The target was an anti-sigma factor antagonist from Micromonosporaceae.

Target sequence: MKGPPSAPTPSPFTPLTGSDTMQVSVAHRPPNTAVLTLRGSLDIDTAPALRANLRRLVERPAPHVVVDVAGLDFVDSMGIGVLVTGHSRAMEHNGWVRLAGPSSFLRRLLDTLGLGEHLELYPDVDAAIAGAGTGTAQA

Starting antibody Fv, numbered sequentially along each chain: VH: EVQLVESGGGLVQPGGSLRLSCAASGFDLDHNFIHWVRQAPGKGLEWVASIYALNDKKYYADSVKGRFTISADTSKNTAYLQMNSLRAEDTAVYYCARLNIFPGLSGPGFAYWGQGTLVTVSS VL: DIQMTQSPSSLSASVGDRVTITCRASQSIDDELAWYQQKPGKAPKLLIYSDDKLESGVPSRFSGSRSGTDFTLTISSLQPEDFATYYCQQLDSPPFTFGQGTKVEIK

The two are predicted to dock like this:
Amino acid sequence: MKGPPSAPTPSPFTPLTGSDTMQVSVAHRPPNTAVLTLRGSLDIDTAPALRANLRRLVERPAPHVVVDVAGLDFVDSMGIGVLVTGHSRAMEHNGWVRLAGPSSFLRRLLDTLGLGEHLELYPDVDAAIAGAGTGTAQA
Amino acid sequence: EVQLVESGGGLVQPGGSLRLSCAASGFDLDHNFIHWVRQAPGKGLEWVASIYALNDKKYYADSVKGRFTISADTSKNTAYLQMNSLRAEDTAVYYCARLNIFPGLSGPGFAYWGQGTLVTVSS
Amino acid sequence: DIQMTQSPSSLSASVGDRVTITCRASQSIDDELAWYQQKPGKAPKLLIYSDDKLESGVPSRFSGSRSGTDFTLTISSLQPEDFATYYCQQLDSPPFTFGQGTKVEIK
Repeated sequence: MKGPPSAPTPSPFTPLTGSDTMQVSVAHRPPNTAVLTLRGSLDIDTAPALRANLRRLVERPAPHVVVDVAGLDFVDSMGIGVLVTGHSRAMEHNGWVRLAGPSSFLRRLLDTLGLGEHLELYPDVDAAIAGAGTGTAQA
Repeated sequence: EVQLVESGGGLVQPGGSLRLSCAASGFDLDHNFIHWVRQAPGKGLEWVASIYALNDKKYYADSVKGRFTISADTSKNTAYLQMNSLRAEDTAVYYCARLNIFPGLSGPGFAYWGQGTLVTVSS
Repeated sequence: DIQMTQSPSSLSASVGDRVTITCRASQSIDDELAWYQQKPGKAPKLLIYSDDKLESGVPSRFSGSRSGTDFTLTISSLQPEDFATYYCQQLDSPPFTFGQGTKVEIK
């Protein structure tokens, strides 16, 4: 079941499968930033839905996308791959994808995968939008 | 350097069983998917199974579901493919493979492959 | 399951020719398509990921593109070492299906 269409906000959470494991919502923060809020698990099963949402956002001119990951209870390397690819696509269009609210576990996972210098991490959405410094994160 | 080494292939009769191993080095299995891909003689590539060792999530091709079991032992940094009720059409070279997700080097795609181990199912 | 239909199944070409191999997904896979090269007796080698991104160390004569669910691998000027079989694979969701392959023979 898809959530109802909303214009301009809010975008409803859309169940991914019959046993929902991740919900995604999109909100727009003027002047030009989209915020994707994730809850649940970002993994091989839920990656396609996030990929579709993120692709639409990052293929715009100069896309500014914040992915709020504070609500994630689990992420696997396929899920991380979606975020990395989204950032790469955003940079092709002179934009960025930034992560807000990563847990200590997610920070360690990114370091283990060698991605700690390639995705900007911020403590919360407001910091990510502002680009406060170089993506300082809270421990 | 990242390496994957398959072992355990051989000749087996239809209905028999065989266990393949995929020994990983150069990375920790914990945070990576390991995939099995097979190639029958003179044929194309067929994805068989995947596992994420950290949460033990497993995925199978319909052609092997119920007969094959993928598993991982993170203490040995090794993945396994237990193949039961083998059929002639399971005859193939079996590869294990891993994605590459490092920025600037590659994105999602099987960048690391073993050399393969041959399984022959023949009466 | 997402089916990947690859064409042609084989082709012969001369050194210097432009070669095009196509792959069609049975449903949307976004940009989650990889291309592989496989030489006899060897494991596949990743060439292209995310439909158009070149893997490190792959010559620039290889390129990928997408139009909807149709994907193309292009070799702009075929070299003798490009004799091989080429496969596409979707990586959007399991089962991670491959195309049936395209054998490229050099005259």

Every structure and outcome here was computed, and none was confirmed by experiment.

With heavy Y52H and N55Y, predicted affinity was badly compromised. Heavy Y52 had rested against target F74 and D76 and hydrogen-bonded to the S77 backbone, while heavy N55 also met F74. The variant could not be docked reliably, so its new contacts were unknown.

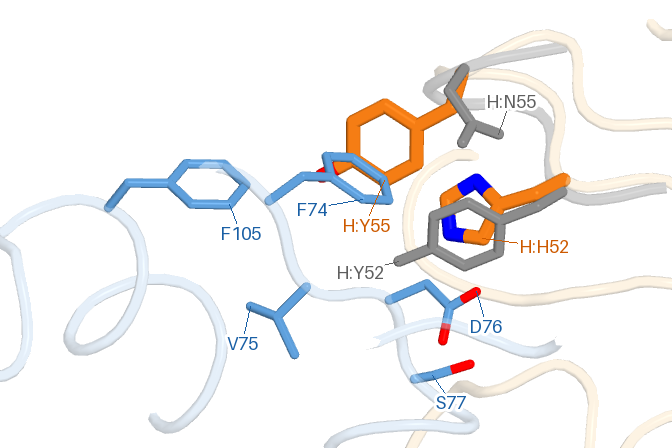
Heavy Y52H and N55Y overlaid on the earlier pose near target F74, D76 and S77, with old side chains gray, new ones orange and target residues blue. Throughout, dashed lines are the polar contacts of just the one model drawn; the discussion ignores those that don't recur across predictions.

Think of heavy F33R with light D52Y, K53I and F96V as a major predicted downgrade. The edits replaced both phenylalanines touching target I44 and removed salt bridges from light D52 to target R89 and light K53 to target E92. No trustworthy pose emerged to single out a cause.

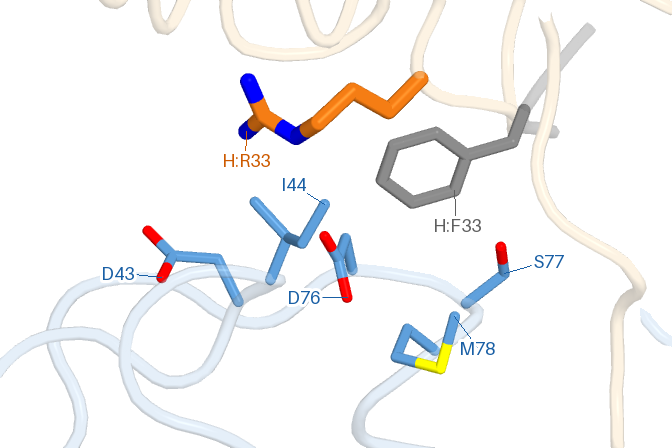
Heavy F33R near target I44, D76 and M78.

Checked in silico, heavy Y59F with light D52N, D92N and P94E looked much weaker. The heavy Y59 hydroxyl that could bond to target D45 was gone, as were the charges pairing with target R89 and R51. Light E94 also put an acid where proline had met hydrophobic target I44. Any of these might have mattered, but the pose was unresolved.

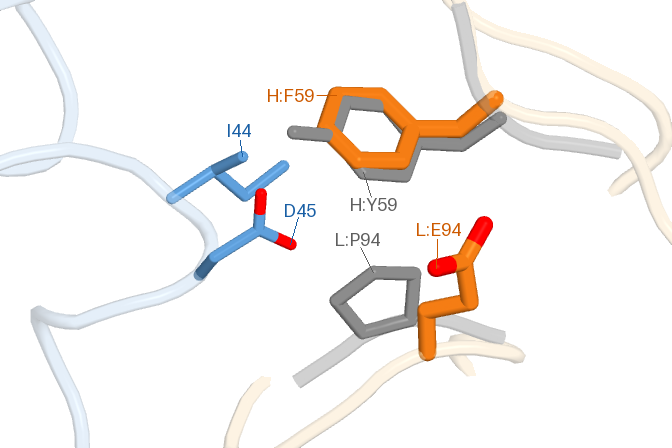
Heavy Y59F and light P94E overlaid on the earlier pose beside target I44 and D45.

Under light F96N, modeled binding was worse. The phenylalanine had leaned on target I44, whereas the small, polar asparagine made no consistent contact. Heavy I101 also lost target L113. This isolated edit suggested that I44 benefited from hydrophobic cover.

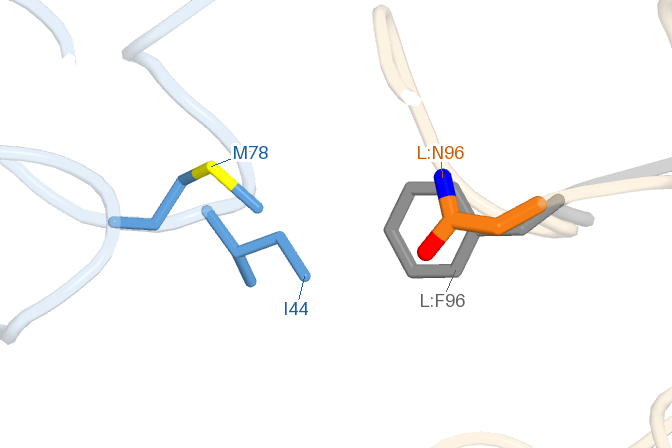
Light F96N near target I44 and M78.

For heavy F33T, N55V and P103A with light S93F, expected binding was far weaker than the starting design's. Heavy F33 had spanned target I44, D76 and M78, heavy N55 had met F74, and heavy P103 had covered V84 and L115. Light S93 had only grazed target P48. Smaller side chains at heavy 33 and 103 may have left gaps, though no dependable pose was available to check.

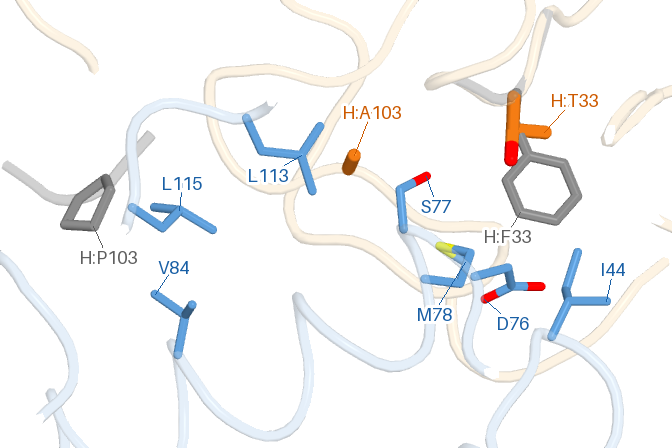
Heavy F33T and P103A overlaid on the earlier pose near target I44, M78, V84 and L115.

Modeled next was light E32V, which appeared to enhance binding and became the current lead. Valine kept the contact with target R51 but gave up the salt bridge, and heavy I101 lost target L113. The contacts alone did not explain the gain. Possibly a nonpolar neighbor suited the arginine's aliphatic stem, with other acids already nearby.

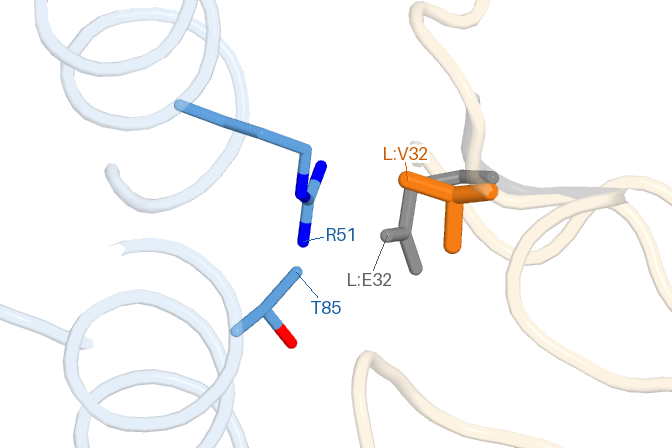
Light E32V beside target R51 and T85.

With heavy N55D and light D51E, predicted affinity fell. Heavy D55 still met target F74, light E51 only brushed target R55 and R89, and heavy F102 gained target L113. Placing a charge against the F74 ring may have been costly, but the edits were not separated.

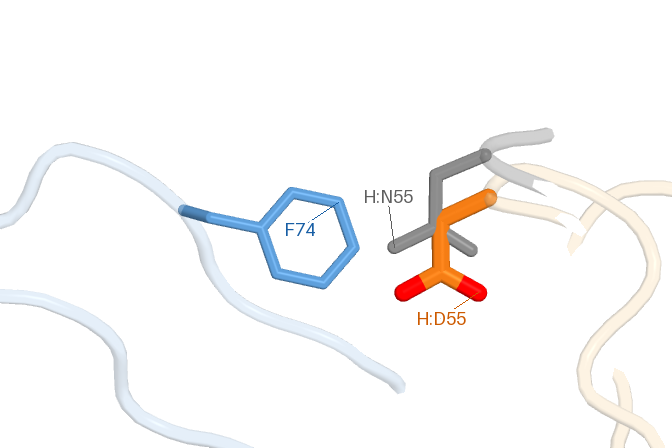
Heavy N55D beside target F74.

Heavy Y59L with F102R amounted to a predicted downgrade. Leucine kept target I44 but lost the tyrosine's contact and hydrogen bond with D45. Light P94 also left I44, although heavy K57 reached it. Heavy R102 brought a charge to the edge of target L113 and L115, probably a poor match for leucines.

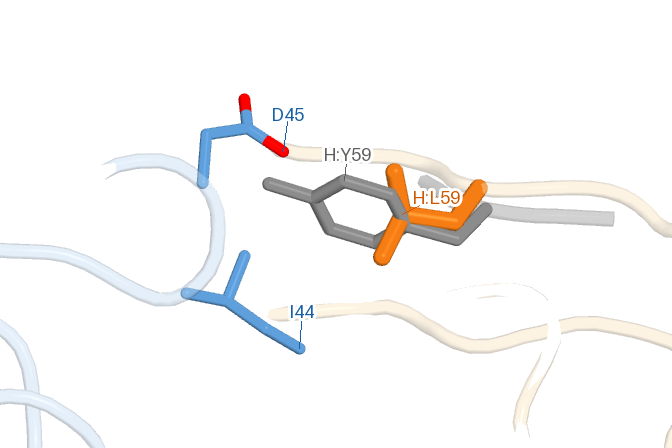
Heavy Y59L near target I44 and D45.

In silico, heavy F33H with light P94L looked like an upgrade, and both joined the current lead. Histidine preserved the ring contacts with target I44, D76 and M78 and added a hydrogen bond to D76, plausibly suiting this partly polar patch. Light L94 only skimmed I44. Heavy H31 gained a backbone hydrogen bond with target S77, while the bonds from heavy Y59 to target D45 and from light S50 and D52 to target R89 disappeared.

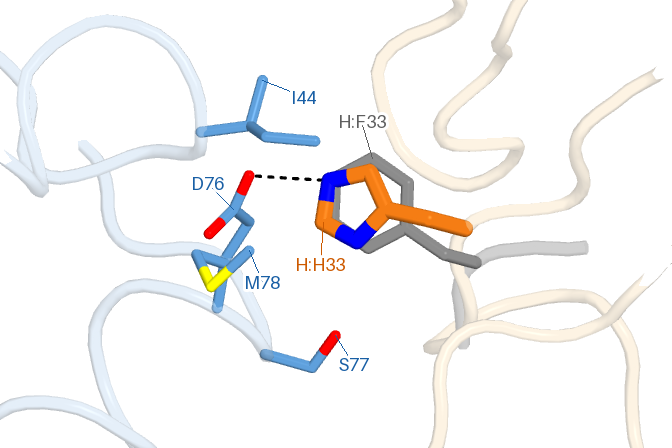
Heavy F33H among target I44, D76, S77 and M78.

Under heavy H31Y, N32Y, L99D and S106V, predicted binding was better, and all were carried into the current lead. Heavy Y31 kept target L109 and T112 but dropped the S77 bond. Heavy Y32 and V106, replacing residues that had hardly reached the target, settled against L113 and against V84 and L115, respectively. Heavy D99 gave up target M78. Elsewhere, heavy I101 regained target L113 and heavy Y52 gained contact with S77, while heavy F102 lost L115 and heavy P108 lost M78. Better coverage of the hydrophobic patch was a plausible cause, though no edit could be credited alone.

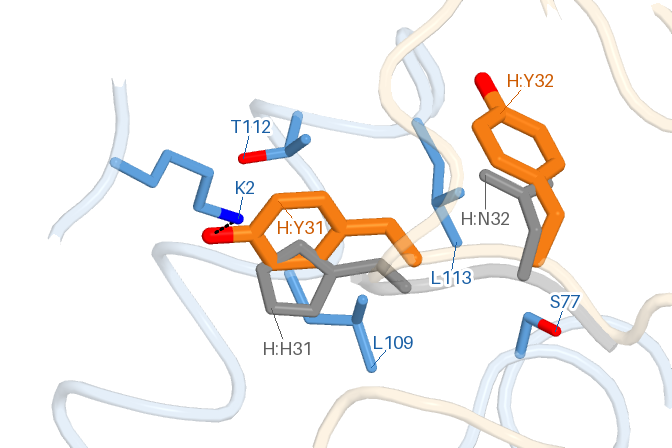
Heavy H31Y and N32Y near target L109, T112 and L113, with the old binder overlaid on the new pose.

For heavy D30T with light D92Y, expected binding was on par with the current lead's, so neither was kept. Heavy 30 stayed clear of the target. Light Y92 exchanged a salt bridge with target R51 for contacts with P48 and R51 and a backbone hydrogen bond, perhaps an even trade.

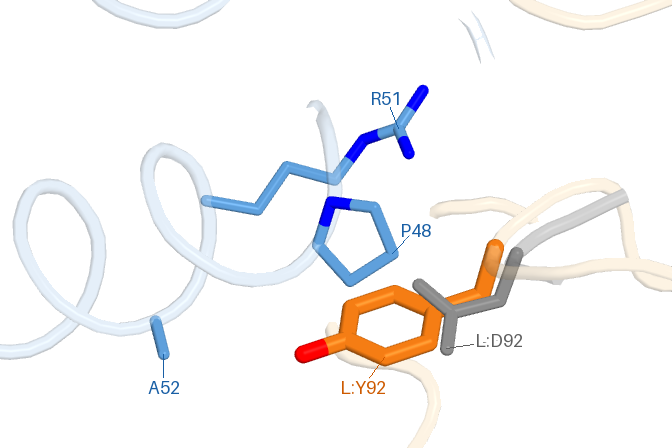
Light D92Y near target P48 and R51.

Modeling heavy D56I and P103N with light D31Y and D92I pointed to severely impaired binding. The heavy edits changed little locally. Light Y31 reached target R55, E59 and R89 and hydrogen-bonded to E59, but the R89 salt bridge was lost. Light I92 lost the one to target R51 and offered only glancing contact. Removing both ion pairs may have outweighed the gains.

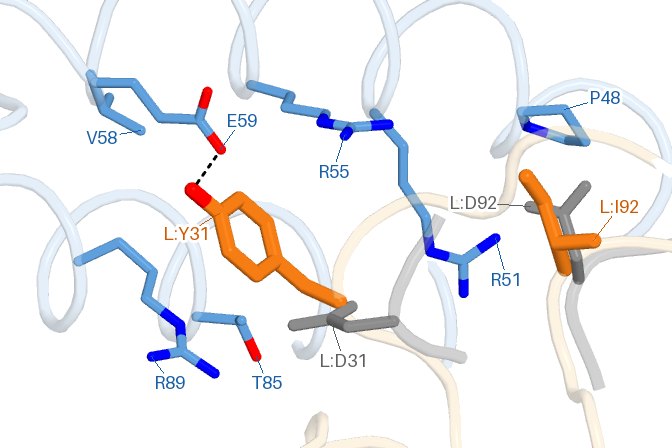
Light D31Y and D92I near target R51, R55, E59 and R89.

With heavy Y52H and F102V, predicted affinity dropped sharply. Histidine kept target D76 but lost F74 and S77, including the backbone hydrogen bond. Heavy 102 remained marginal to target L113 and L115, making the missing tyrosine the likelier cause.

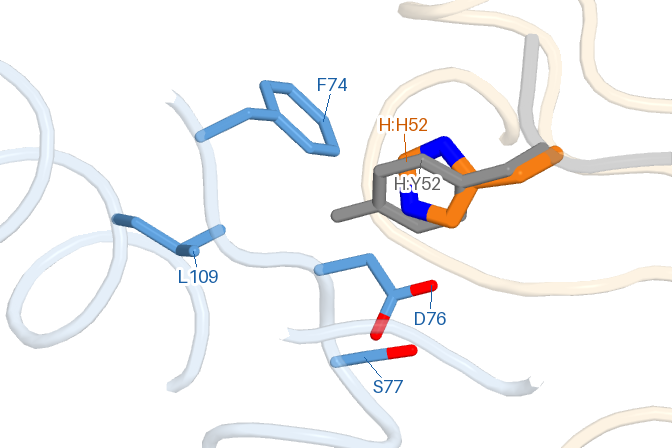
Heavy Y52H near target F74, D76 and S77.

Heavy Y52H with N55G came out as a predicted downgrade. Histidine held target F74 and D76 here but again missed S77, and glycine scarcely reached F74. Heavy K57 gained F74 at the expense of its salt bridge with target D45, and heavy H33 lost target M78.

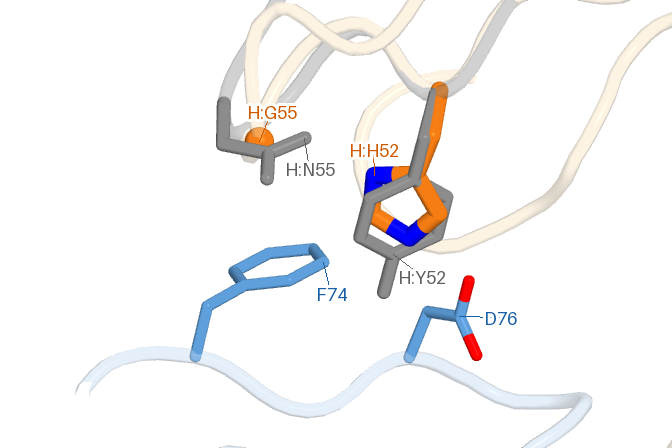
Heavy Y52H and N55G near target F74 and D76, with the old binder overlaid on the new pose.

Checked computationally, heavy L105D with light V32I looked like a wash and was not kept. Heavy 105 stayed at the fringe of target L115, now also near H118. Isoleucine met target R51 as valine had, suggesting that either branched side chain served.

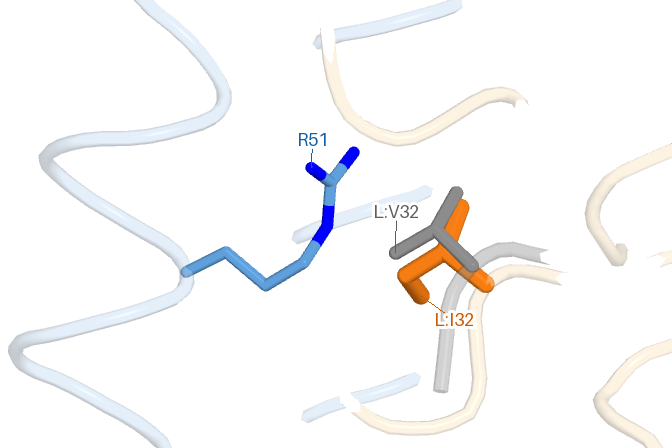
Light V32I beside target R51.

Under heavy Y52W, modeled binding was worse. Tryptophan retained target F74 and D76 but lost the S77 contact and hydrogen bond. A larger ring apparently could not substitute for a well-placed hydroxyl.

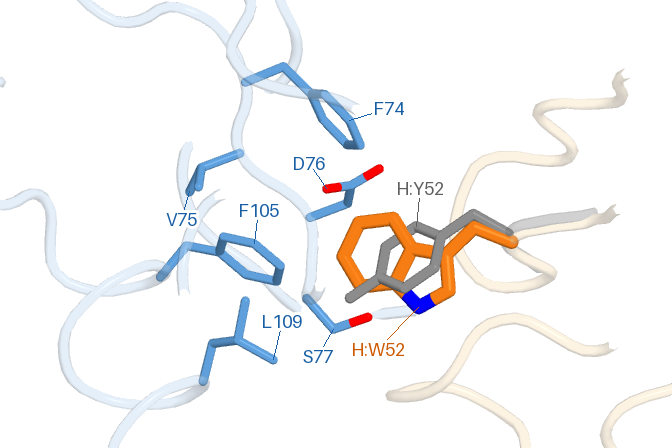
Heavy Y52W near target F74, D76 and S77.

For heavy Y52Q, expected binding was weaker than the current lead's. Glutamine kept only target D76, although heavy L54 picked up F74. Polarity alone seemed insufficient, since neither the ring contact nor the S77 bond survived.

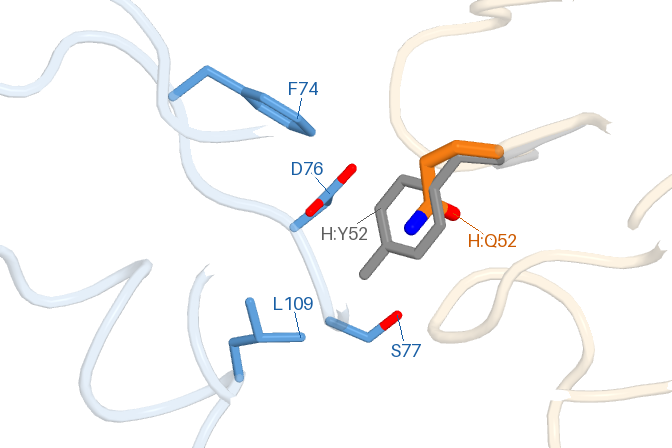
Heavy Y52Q near target F74, D76 and S77.

The best design overall combined heavy H31Y, N32Y, F33H, L99D and S106V with light E32V and P94L. It had a confidently modeled interface and was predicted to bind far better than the start.

Final sequence: VH: EVQLVESGGGLVQPGGSLRLSCAASGFDLDYYHIHWVRQAPGKGLEWVASIYALNDKKYYADSVKGRFTISADTSKNTAYLQMNSLRAEDTAVYYCARDNIFPGLVGPGFAYWGQGTLVTVSS VL: DIQMTQSPSSLSASVGDRVTITCRASQSIDDVLAWYQQKPGKAPKLLIYSDDKLESGVPSRFSGSRSGTDFTLTISSLQPEDFATYYCQQLDSLPFTFGQGTKVEIK

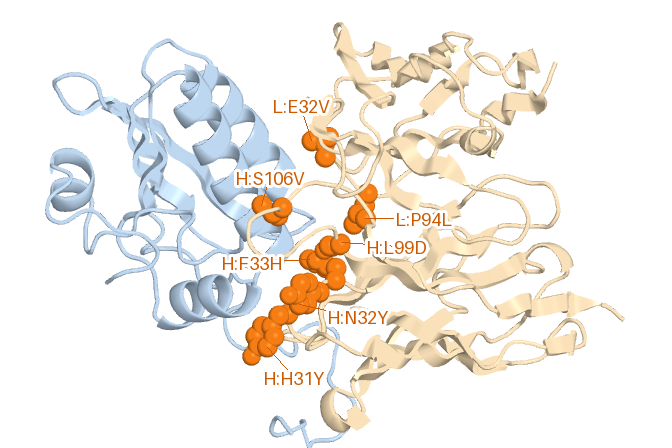
The final complex, with the target pale blue, the binder pale orange and side chains changed from the start as orange spheres.

For this target, the predictions favored tyrosine at heavy 52, with its ring against target F74 and a hydrogen bond to the S77 backbone. Every replacement tried fared worse. The leading design also had a hydrogen-bonding ring at heavy 33 for target D76 and S77, and aromatic or aliphatic side chains at heavy 31, 32, 101 and 106 over target V84, L109, L113 and L115, although these were not tested individually. Target I44 appeared to want hydrophobic cover, most clearly from light F96, with heavy Y59 alongside.

At the charged edges, the favored design paired heavy K57 with target D43 and D45, and light D30, D31 and D92 with target R55, R89 and R51, respectively. Not every salt bridge helped, since valine beat glutamate at light 32. The predictions argued against a small polar residue at light 96 and, more tentatively, against new charges at heavy 55 or 102 or removing the light 31 and 92 acids together.